Q: A tryptophan on a strand of Sortase B from Collinsella intestinalis sits against a 65-residue minibinder.

The target, possibly one domain of the protein, reads: MGWITVSGTSIDLPVALPSKNKARDWYLDHDAWGKRSELGCPYLDVRCKERGAHLLVFGHRLGRSRHMFTELAGTHEQSTFDAIGNATWNSRAGSEVFEPVLSLVVDKDDALIQRFEFDSPSELRDWLTELLARSAAHTGNASDIALEARRALTLVTCAEARRGGRRRTLIVFATR

The starting binder reads: MSADERFKRFLVERYYERTKYFHDRGLSPAEKESFLNMLIDALREAFPPEEAERYIEEVERIFRR

Computed backbone of the complex, before any changes:
């Protein structure tokens, strides 16, 4: 499990390592009305390894609320992306700072973002370069960051305020 | 102090501060409850059961203040 803080936003939240039993119990512990738009806890994709090259974190978008990952949903727009600062990841391994690189909107079934294993640092860097080519917004030195990256952290939320939308906003951070 | 103990202390401090932050803001009762449940789940994941329940009692006390 870990903790995510994103400068330029109100994001300062625990991040869970889900299991099938915890995911169901966690859902049942939210509210008795079964609300899906509640804050919830951000969580890692179960395929992530804590010390792996790519951490993928899912979080809810809560309509107009500025809690959870709602502030990330508009980062595909350049001016909104420009306000996003560094992400800090705290875990048993210590504190790591990830620079913002790019944001894009994908279909929730898009396979490109669901990559967790890389045979070499150059494979991670090629992957980031491919994401950059598809990005809707990016930092000014995104190409340099992508070519030097050692680890990536991606935060994912719904691109649309409405529940049930298929599009996801991704904001990708990297360490060098 | 071990890296594991330092991380546990970090978690407790952050949960306490975020609990206070949300309690002091103008969140709706439903939003407060959802956030409280999120913190409770995170504490149960991070600590052994008896230790987690102690921290949960403190967090709940803050929310009812």
């Amino acid at each position: 499990m870990g903790w995510i803080t994103v400068s330029g936003t109100s994001i300062d939240l625990p991040v869970a390592l889900p299991s099938k039993n915890k995911a169901r119990d966690w859902y049942l512990d939210h509210d008795a009305w079964g609300k899906r738009s509640e804050l919830g806890c951000p969580y890692l994709d179960v395929r992530c390894k804590e010390r792996g090259a790519h951490l993928l974190v899912f979080g809810h978008r809560l309509g107009r609320s500025r809690h959870m990952f709602t502030e990330l949903a508009g980062t595909h727009e350049q001016s909104t992306f420009d306000a996003i600062g560094n992400a800090t990841w705290n875990s048993r391994a210590g504190s790591e700072v990830f620079e913002p690189v790019l944001s894009l909107v994908v279909d929730k079934d898009d396979a490109l973002i669901q990559r967790f294993e890389f045979d070499s640092p150059s494979e991670l860097r090629d992957w980031l370069t491919e994401l950059l080519a598809r990005s809707a917004a990016h930092t000014g030195n995104a190409s340099d960051i992508a070519l030097e990256a050692r680890r990536a952290l991606t935060l994912v939320t719904c691109a649309e305020a409405r529940r049930g939308g298929r599009r996801r906003t991704l904001i990708v951070f990297a360490t060098r | 102090m071990s890296a594991d103990e330092r991380f546990k202390r970090f978690l407790v401090e952050r949960y306490y501060e975020r609990t206070k932050y949300f309690h002091d803001r103008g969140l709706s009762p439903a939003e407060k409850e959802s956030f409280l449940n999120m913190l409770i789940d995170a504490l149960r994941e991070a600590f052994p059961p008896e230790e987690a329940e102690r921290y949960i009692e403190e967090v709940e006390r803050i929310f009812r203040r």

How do they meet?

A: The binder's first helix covers that tryptophan, target Trp3, and forms salt bridges to target Asp12 and Arg92. Its second helix rests on target Pro14 and nearby loops. All structures and binding effects here are computed, and nothing is measured.

Q: What happens with binder replacements Phe7→Ile and Asn37→His?

A: They are expected to hurt. Phe7, in the first helix, lies against target Met1, Asn90, Ser91 and Arg92, while Asn37 has no stable partner. The mutant cannot be placed reliably, so blaming the lost ring is only an inference.

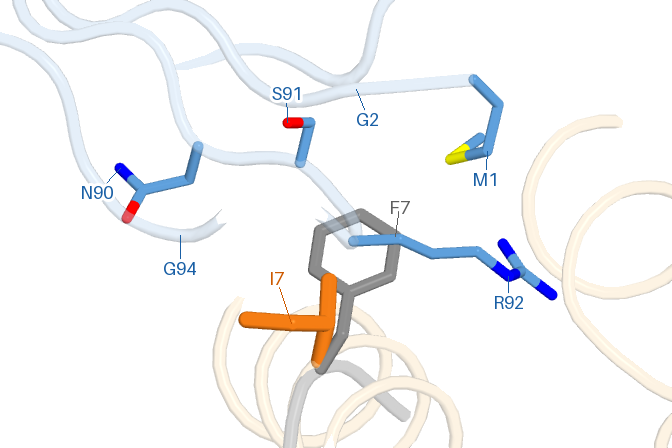
Phe7→Ile laid onto the earlier pose near target Met1 and Arg92, with the old side chain gray, the new orange and target residues blue. Each close-up shows one of several predicted models, with close polar atoms joined by dashes; the text follows the consensus of the predictions, so the two can differ.

Q: And Arg14→Lys with Ser34→Trp?

A: This pair is predicted to be advantageous and becomes the working design. Lys14 keeps the contact with target Trp3 and the salt bridge to Asp12. In the second helix, Ser34 reaches only target Leu39, whereas Trp34 adds Gly40 and Met68. The broader packing plausibly contributes, though neither replacement is tested alone.

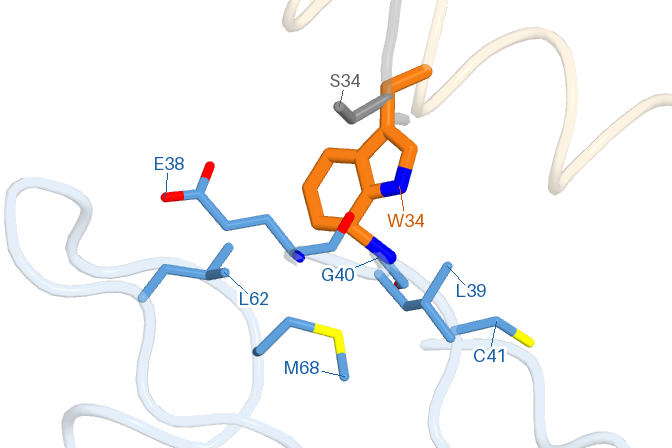
Ser34→Trp beside target Leu39, Gly40 and Met68.

Q: What about Tyr15→Phe, Glu33→Ile and Ile62→Leu?

A: Together they are expected to help greatly, and all are carried forward. Binder position 15 touches target Trp3 with either ring, and the other two make no lasting target contact. The binder shifts, letting its Glu31 hydrogen-bond to target His67, but the contacts leave so large a gain unexplained.

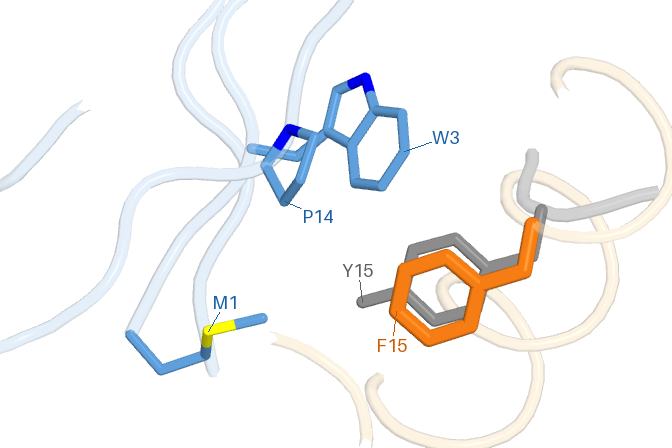
Tyr15→Phe with target Met1, Trp3 and Pro14.

Q: How do Glu17→Arg, Leu39→Asp and Asp41→Tyr fare in the binder?

A: The mutant is predicted to be harmful. Arg17 removes a like charge near target Asp12, and Tyr41 meets target Ala32. However, Asp39 brings a charge to the edge of hydrophobic target Trp3 and Pro14, and binder Phe15 leaves Trp3 as the pose moves. Those costs may outweigh the gains.

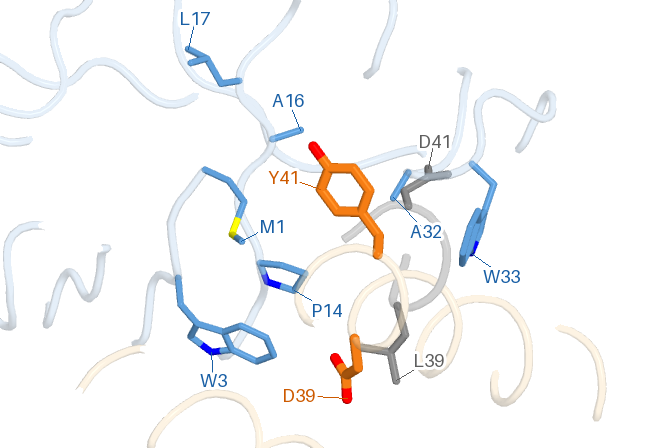
Asp41→Tyr and Leu39→Asp near target Trp3, Pro14 and Ala32.

Q: What of Asp4→Ala, Lys14→Asn and Glu45→Val?

A: These are predicted to be severely damaging. They remove the side chains that form salt bridges to target Arg92 and Asp12 and a hydrogen bond to target Leu17's backbone. No dependable pose emerges, and the three losses cannot be weighed separately.

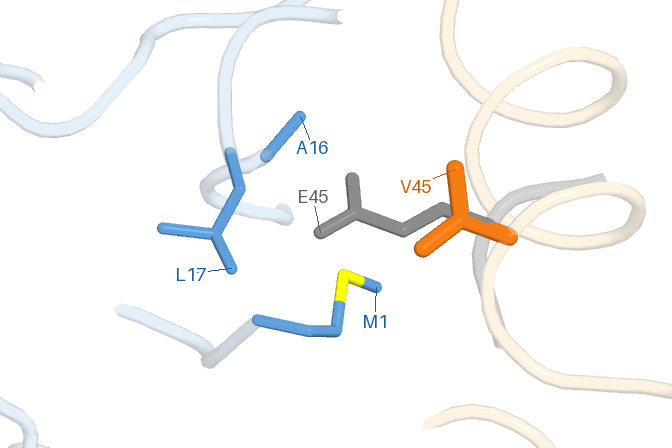
Glu45→Val laid onto the earlier pose, near target Met1, Ala16 and Leu17.

Q: And Glu45→Tyr with Ala46→Leu?

A: That pair is expected to hurt. Tyr45 trades glutamate's contacts with target Met1, Ala16 and Leu17 for Trp33, while Leu46 only grazes target Met1. The binder moves and its Ala42 leaves target Pro14, perhaps seating the second helix less well.

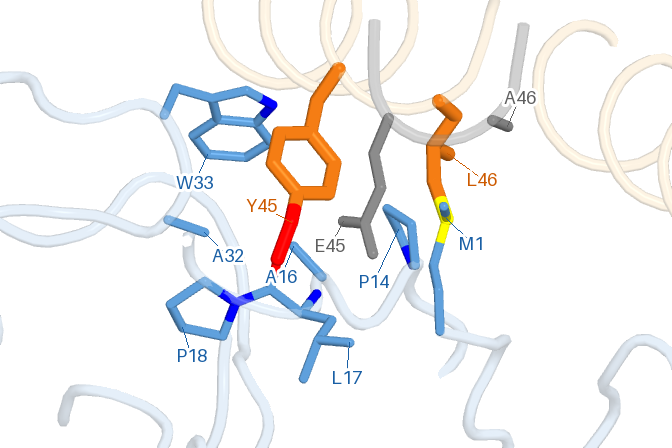
Glu45→Tyr and Ala46→Leu among target Met1, Leu17 and Trp33.

Q: What does Glu31→Ile do alone?

A: It is predicted to be harmful. Isoleucine still touches target His67 but cannot keep glutamate's hydrogen bond to it. The pose also shifts, parting binder Phe15 from target Trp3, so the cost may extend beyond that bond.

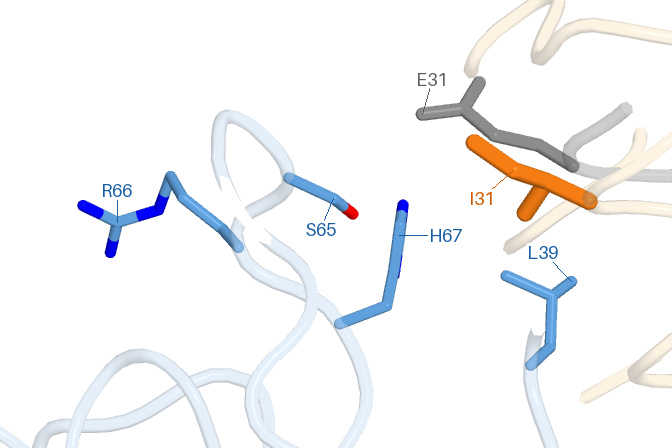
Glu31→Ile beside target Arg66 and His67.

Q: And Ala42→Val?

A: Valine is expected to hurt. It keeps alanine's contact with target Pro14 and adds Met1, but binder Trp34 loses target Leu62 and binder Met38 loses target Gly40. A branched side chain, less suited to helices, may disturb the neighbouring packing.

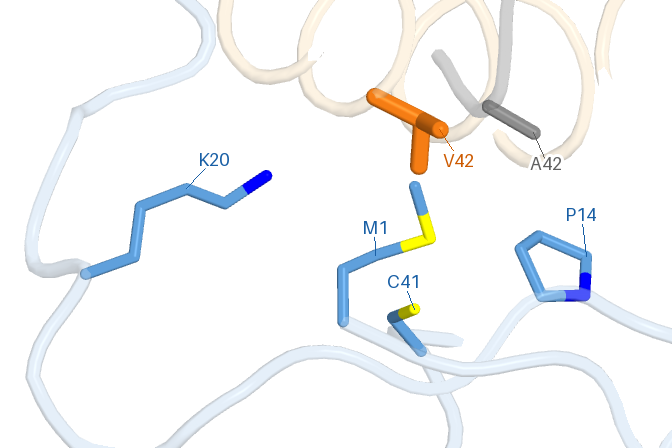
Ala42→Val with target Met1 and Pro14.

Q: What about Tyr55→Arg, in the third helix?

A: This is predicted to be highly advantageous and joins the working design. Neither side chain steadily touches the target, so the effect is presumably indirect. In the shifted pose, binder Leu11 reaches target Trp33, Phe15 reaches target Pro14, and Arg18 hydrogen-bonds to target Asp12's backbone. Binder Glu17 also no longer sits close to that aspartate's like charge.

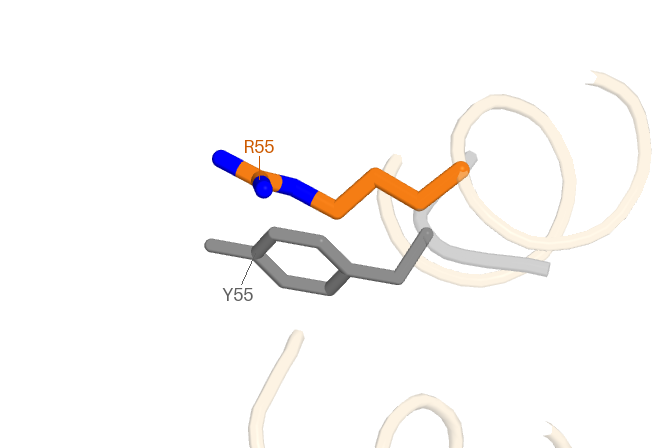
Tyr55→Arg, with the old binder laid onto the new pose and no target residue near enough to draw.

Q: How do Phe10→Val, Leu11→Ala and Asp41→Tyr compare?

A: They are expected to hurt badly. Val10 loses phenylalanine's hold on target Trp3 and Asn90, and Ala11 merely brushes target Met1 and Trp3, where leucine packs. Tyr41 stays against target Trp33 and Lys35 but gives up the salt bridge. Thinner hydrophobic cover and the lost charge pair could both matter.

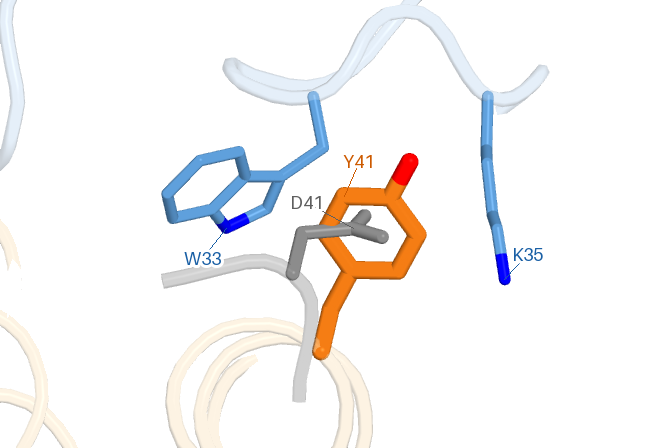
Asp41→Tyr beside target Trp33 and Lys35.

Q: And Lys14→Tyr, Arg18→Ile and Ala42→Phe?

A: This mutant is predicted to be very harmful. Both positive partners of target Asp12 disappear, and a bulky ring replaces an alanine that just skims target Trp33. With no trustworthy pose, lost attraction and crowding remain conjectures.

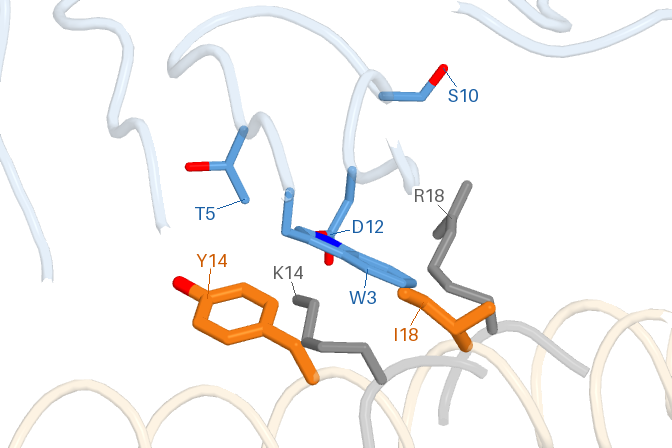
Lys14→Tyr and Arg18→Ile near target Trp3 and Asp12.

Q: What happens with Phe7→Tyr?

A: Tyrosine is predicted to be tolerated, with no clear gain, so the working design keeps Phe7. The ring holds most of its contacts and adds hydrogen bonds to the backbone of target Met1 and Asn90. Binder Leu11 loses target Trp3 and Trp33, possibly offsetting them.

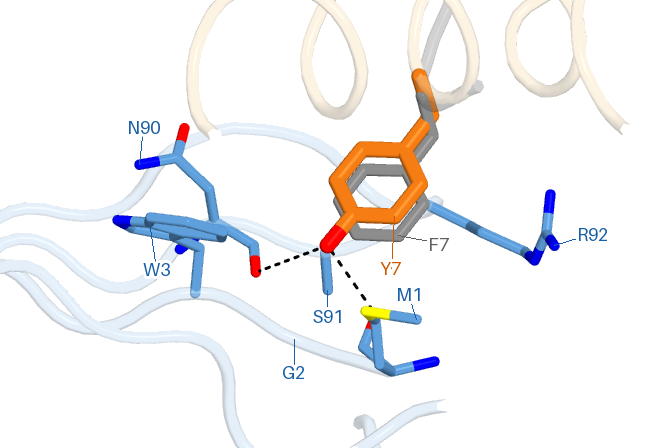
Phe7→Tyr among target Met1, Asn90, Ser91 and Arg92.

Q: And Ala3→Tyr with Phe7→Asp?

A: The combination is predicted to be highly damaging. Tyr3 reaches target Ala32 and Trp33, where alanine only grazes Arg92. Asp7 pairs with target Arg92 but loses the ring's packing against Gly2, Asn90 and Ser91. The pose changes and binder Lys14's bridge to target Asp12 breaks, suggesting that the new contacts are poor compensation.

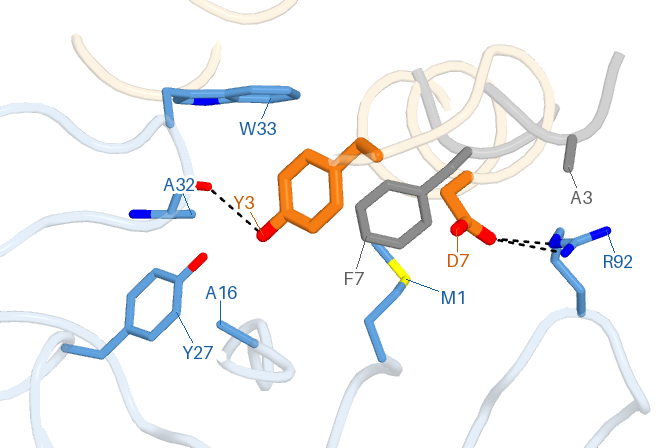
Phe7→Asp and Ala3→Tyr near target Met1, Trp33 and Arg92, with the old binder laid onto the new pose.

Q: What about Phe10→Tyr?

A: It is predicted to be harmless but no better, and is not kept. Either ring lies on target Trp3 and Asn90. The hydroxyl adds a hydrogen bond to Asn90, which may simply replace one to water.

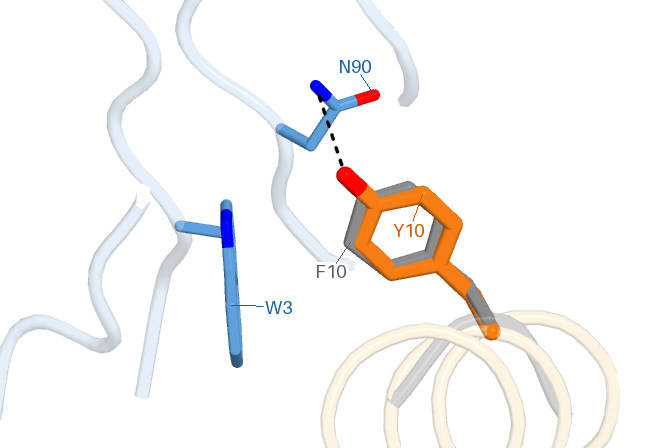
Phe10→Tyr beside target Trp3 and Asn90.

Q: How do Ser2→Thr, Phe7→Tyr and Ala30→Glu fare?

A: They are expected neither to help nor to hurt, leaving the working design unchanged. Binder position 2 stays unengaged, Tyr7 again bonds to the target backbone, and Glu30 meets target Leu39 more fully than alanine. Binder Glu31 gains a bridge to target Arg66 but leaves His67, perhaps an even trade.

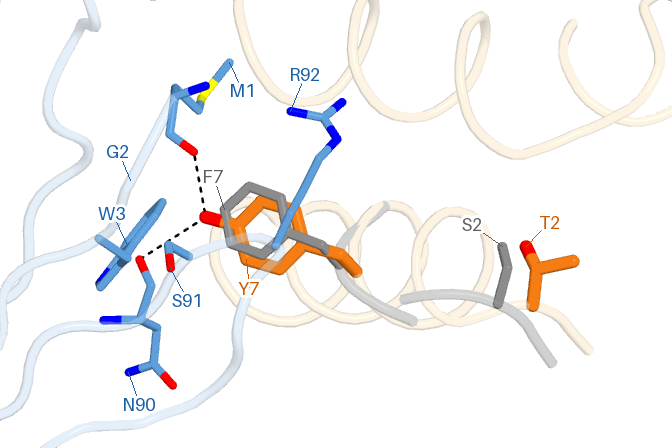
Phe7→Tyr and Ser2→Thr with target Met1, Asn90 and Arg92.

Q: And Phe7→Val, Phe35→Tyr and Asp41→Asn?

A: These are expected to hurt severely. Of phenylalanine's target partners, Val7 retains only Arg92, and neutral Asn41 loses the bridge to target Lys35. Binder position 35 swaps target Trp3 for a hydrogen bond to His67, which apparently cannot cover the losses.

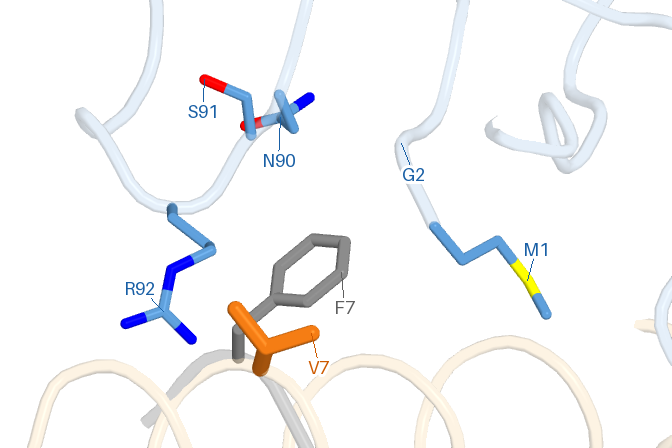
Phe7→Val near target Met1, Asn90 and Arg92.

Q: What of Asp4→Met with Trp34→Phe?

A: The pair is predicted to be damaging. Met4 touches target Arg92 without aspartate's salt bridge. Trp34 spans target Leu13, Pro14, Leu39, Cys41, Pro42 and Met68 and hydrogen-bonds to Gly40's backbone. Phe34, smaller and lacking a ring nitrogen, reaches only target Ser37 and Leu39. Either loss could be responsible.

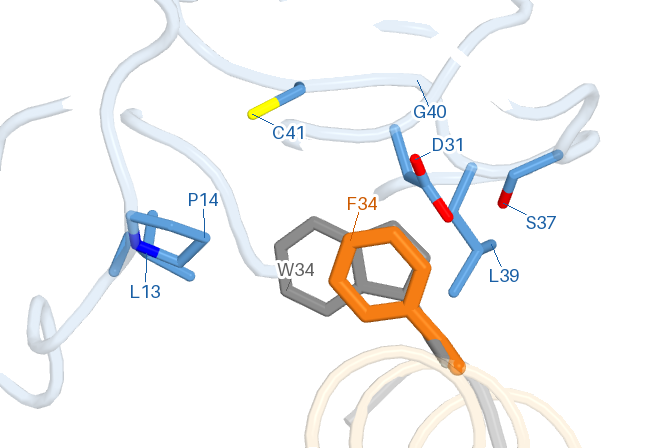
Trp34→Phe among target Pro14, Ser37, Leu39 and Gly40.

Q: And Glu31→Arg with Glu45→Trp?

A: This mutant is predicted to be tolerated, about level with the working design, and is not adopted. Arg31 gives up target His67 and only brushes Leu39 and Met68, while Trp45 rests on target Trp33 as glutamate does. Both positions seem fairly permissive in this pose.

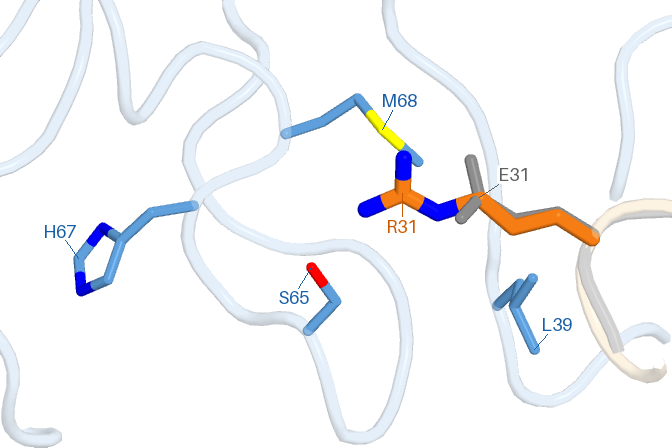
Glu31→Arg near target Leu39, His67 and Met68.

Q: Which design comes out best overall?

A: The one carrying Arg14→Lys, Tyr15→Phe, Glu33→Ile, Ser34→Trp, Tyr55→Arg and Ile62→Leu, which together are expected to help greatly relative to the start.

Its sequence is: MSADERFKRFLVEKFYERTKYFHDRGLSPAEKIWFLNMLIDALREAFPPEEAERRIEEVERLFRR

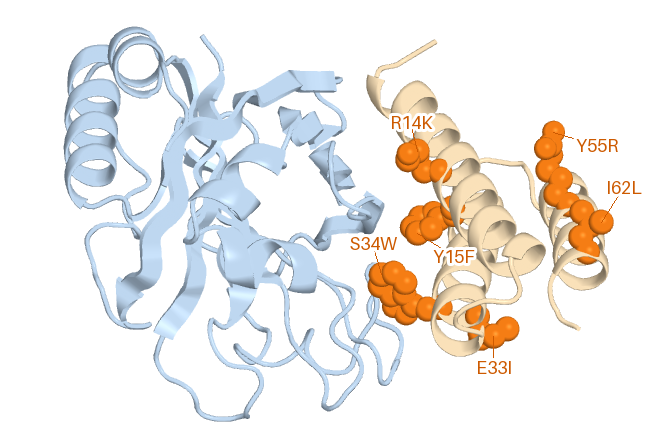
The whole final complex, with the target pale blue, the binder pale orange and side chains that differ from the start as orange spheres.

Q: What does this target want from a binder?

A: The predictions favor hydrophobic cover around target Trp3 and Asn90: phenylalanine or tyrosine at binder positions 7 and 10, supported by Leu11 and Phe15. Around that patch they favor complementary charges, with binder Lys14 and Arg18 facing target Asp12, binder Asp4 facing target Arg92, and binder Asp41 facing target Lys35. In the second helix, they prefer tryptophan at 34, spread across target Pro14 and the nearby loops, and alanine over valine at 42. Away from the interface, they strongly favor binder Arg55.

They argue against small or charged side chains in the hydrophobic patch and against removing the salt bridges, although much of that evidence comes from combined replacements. An extra hydrogen bond alone brings no clear predicted gain.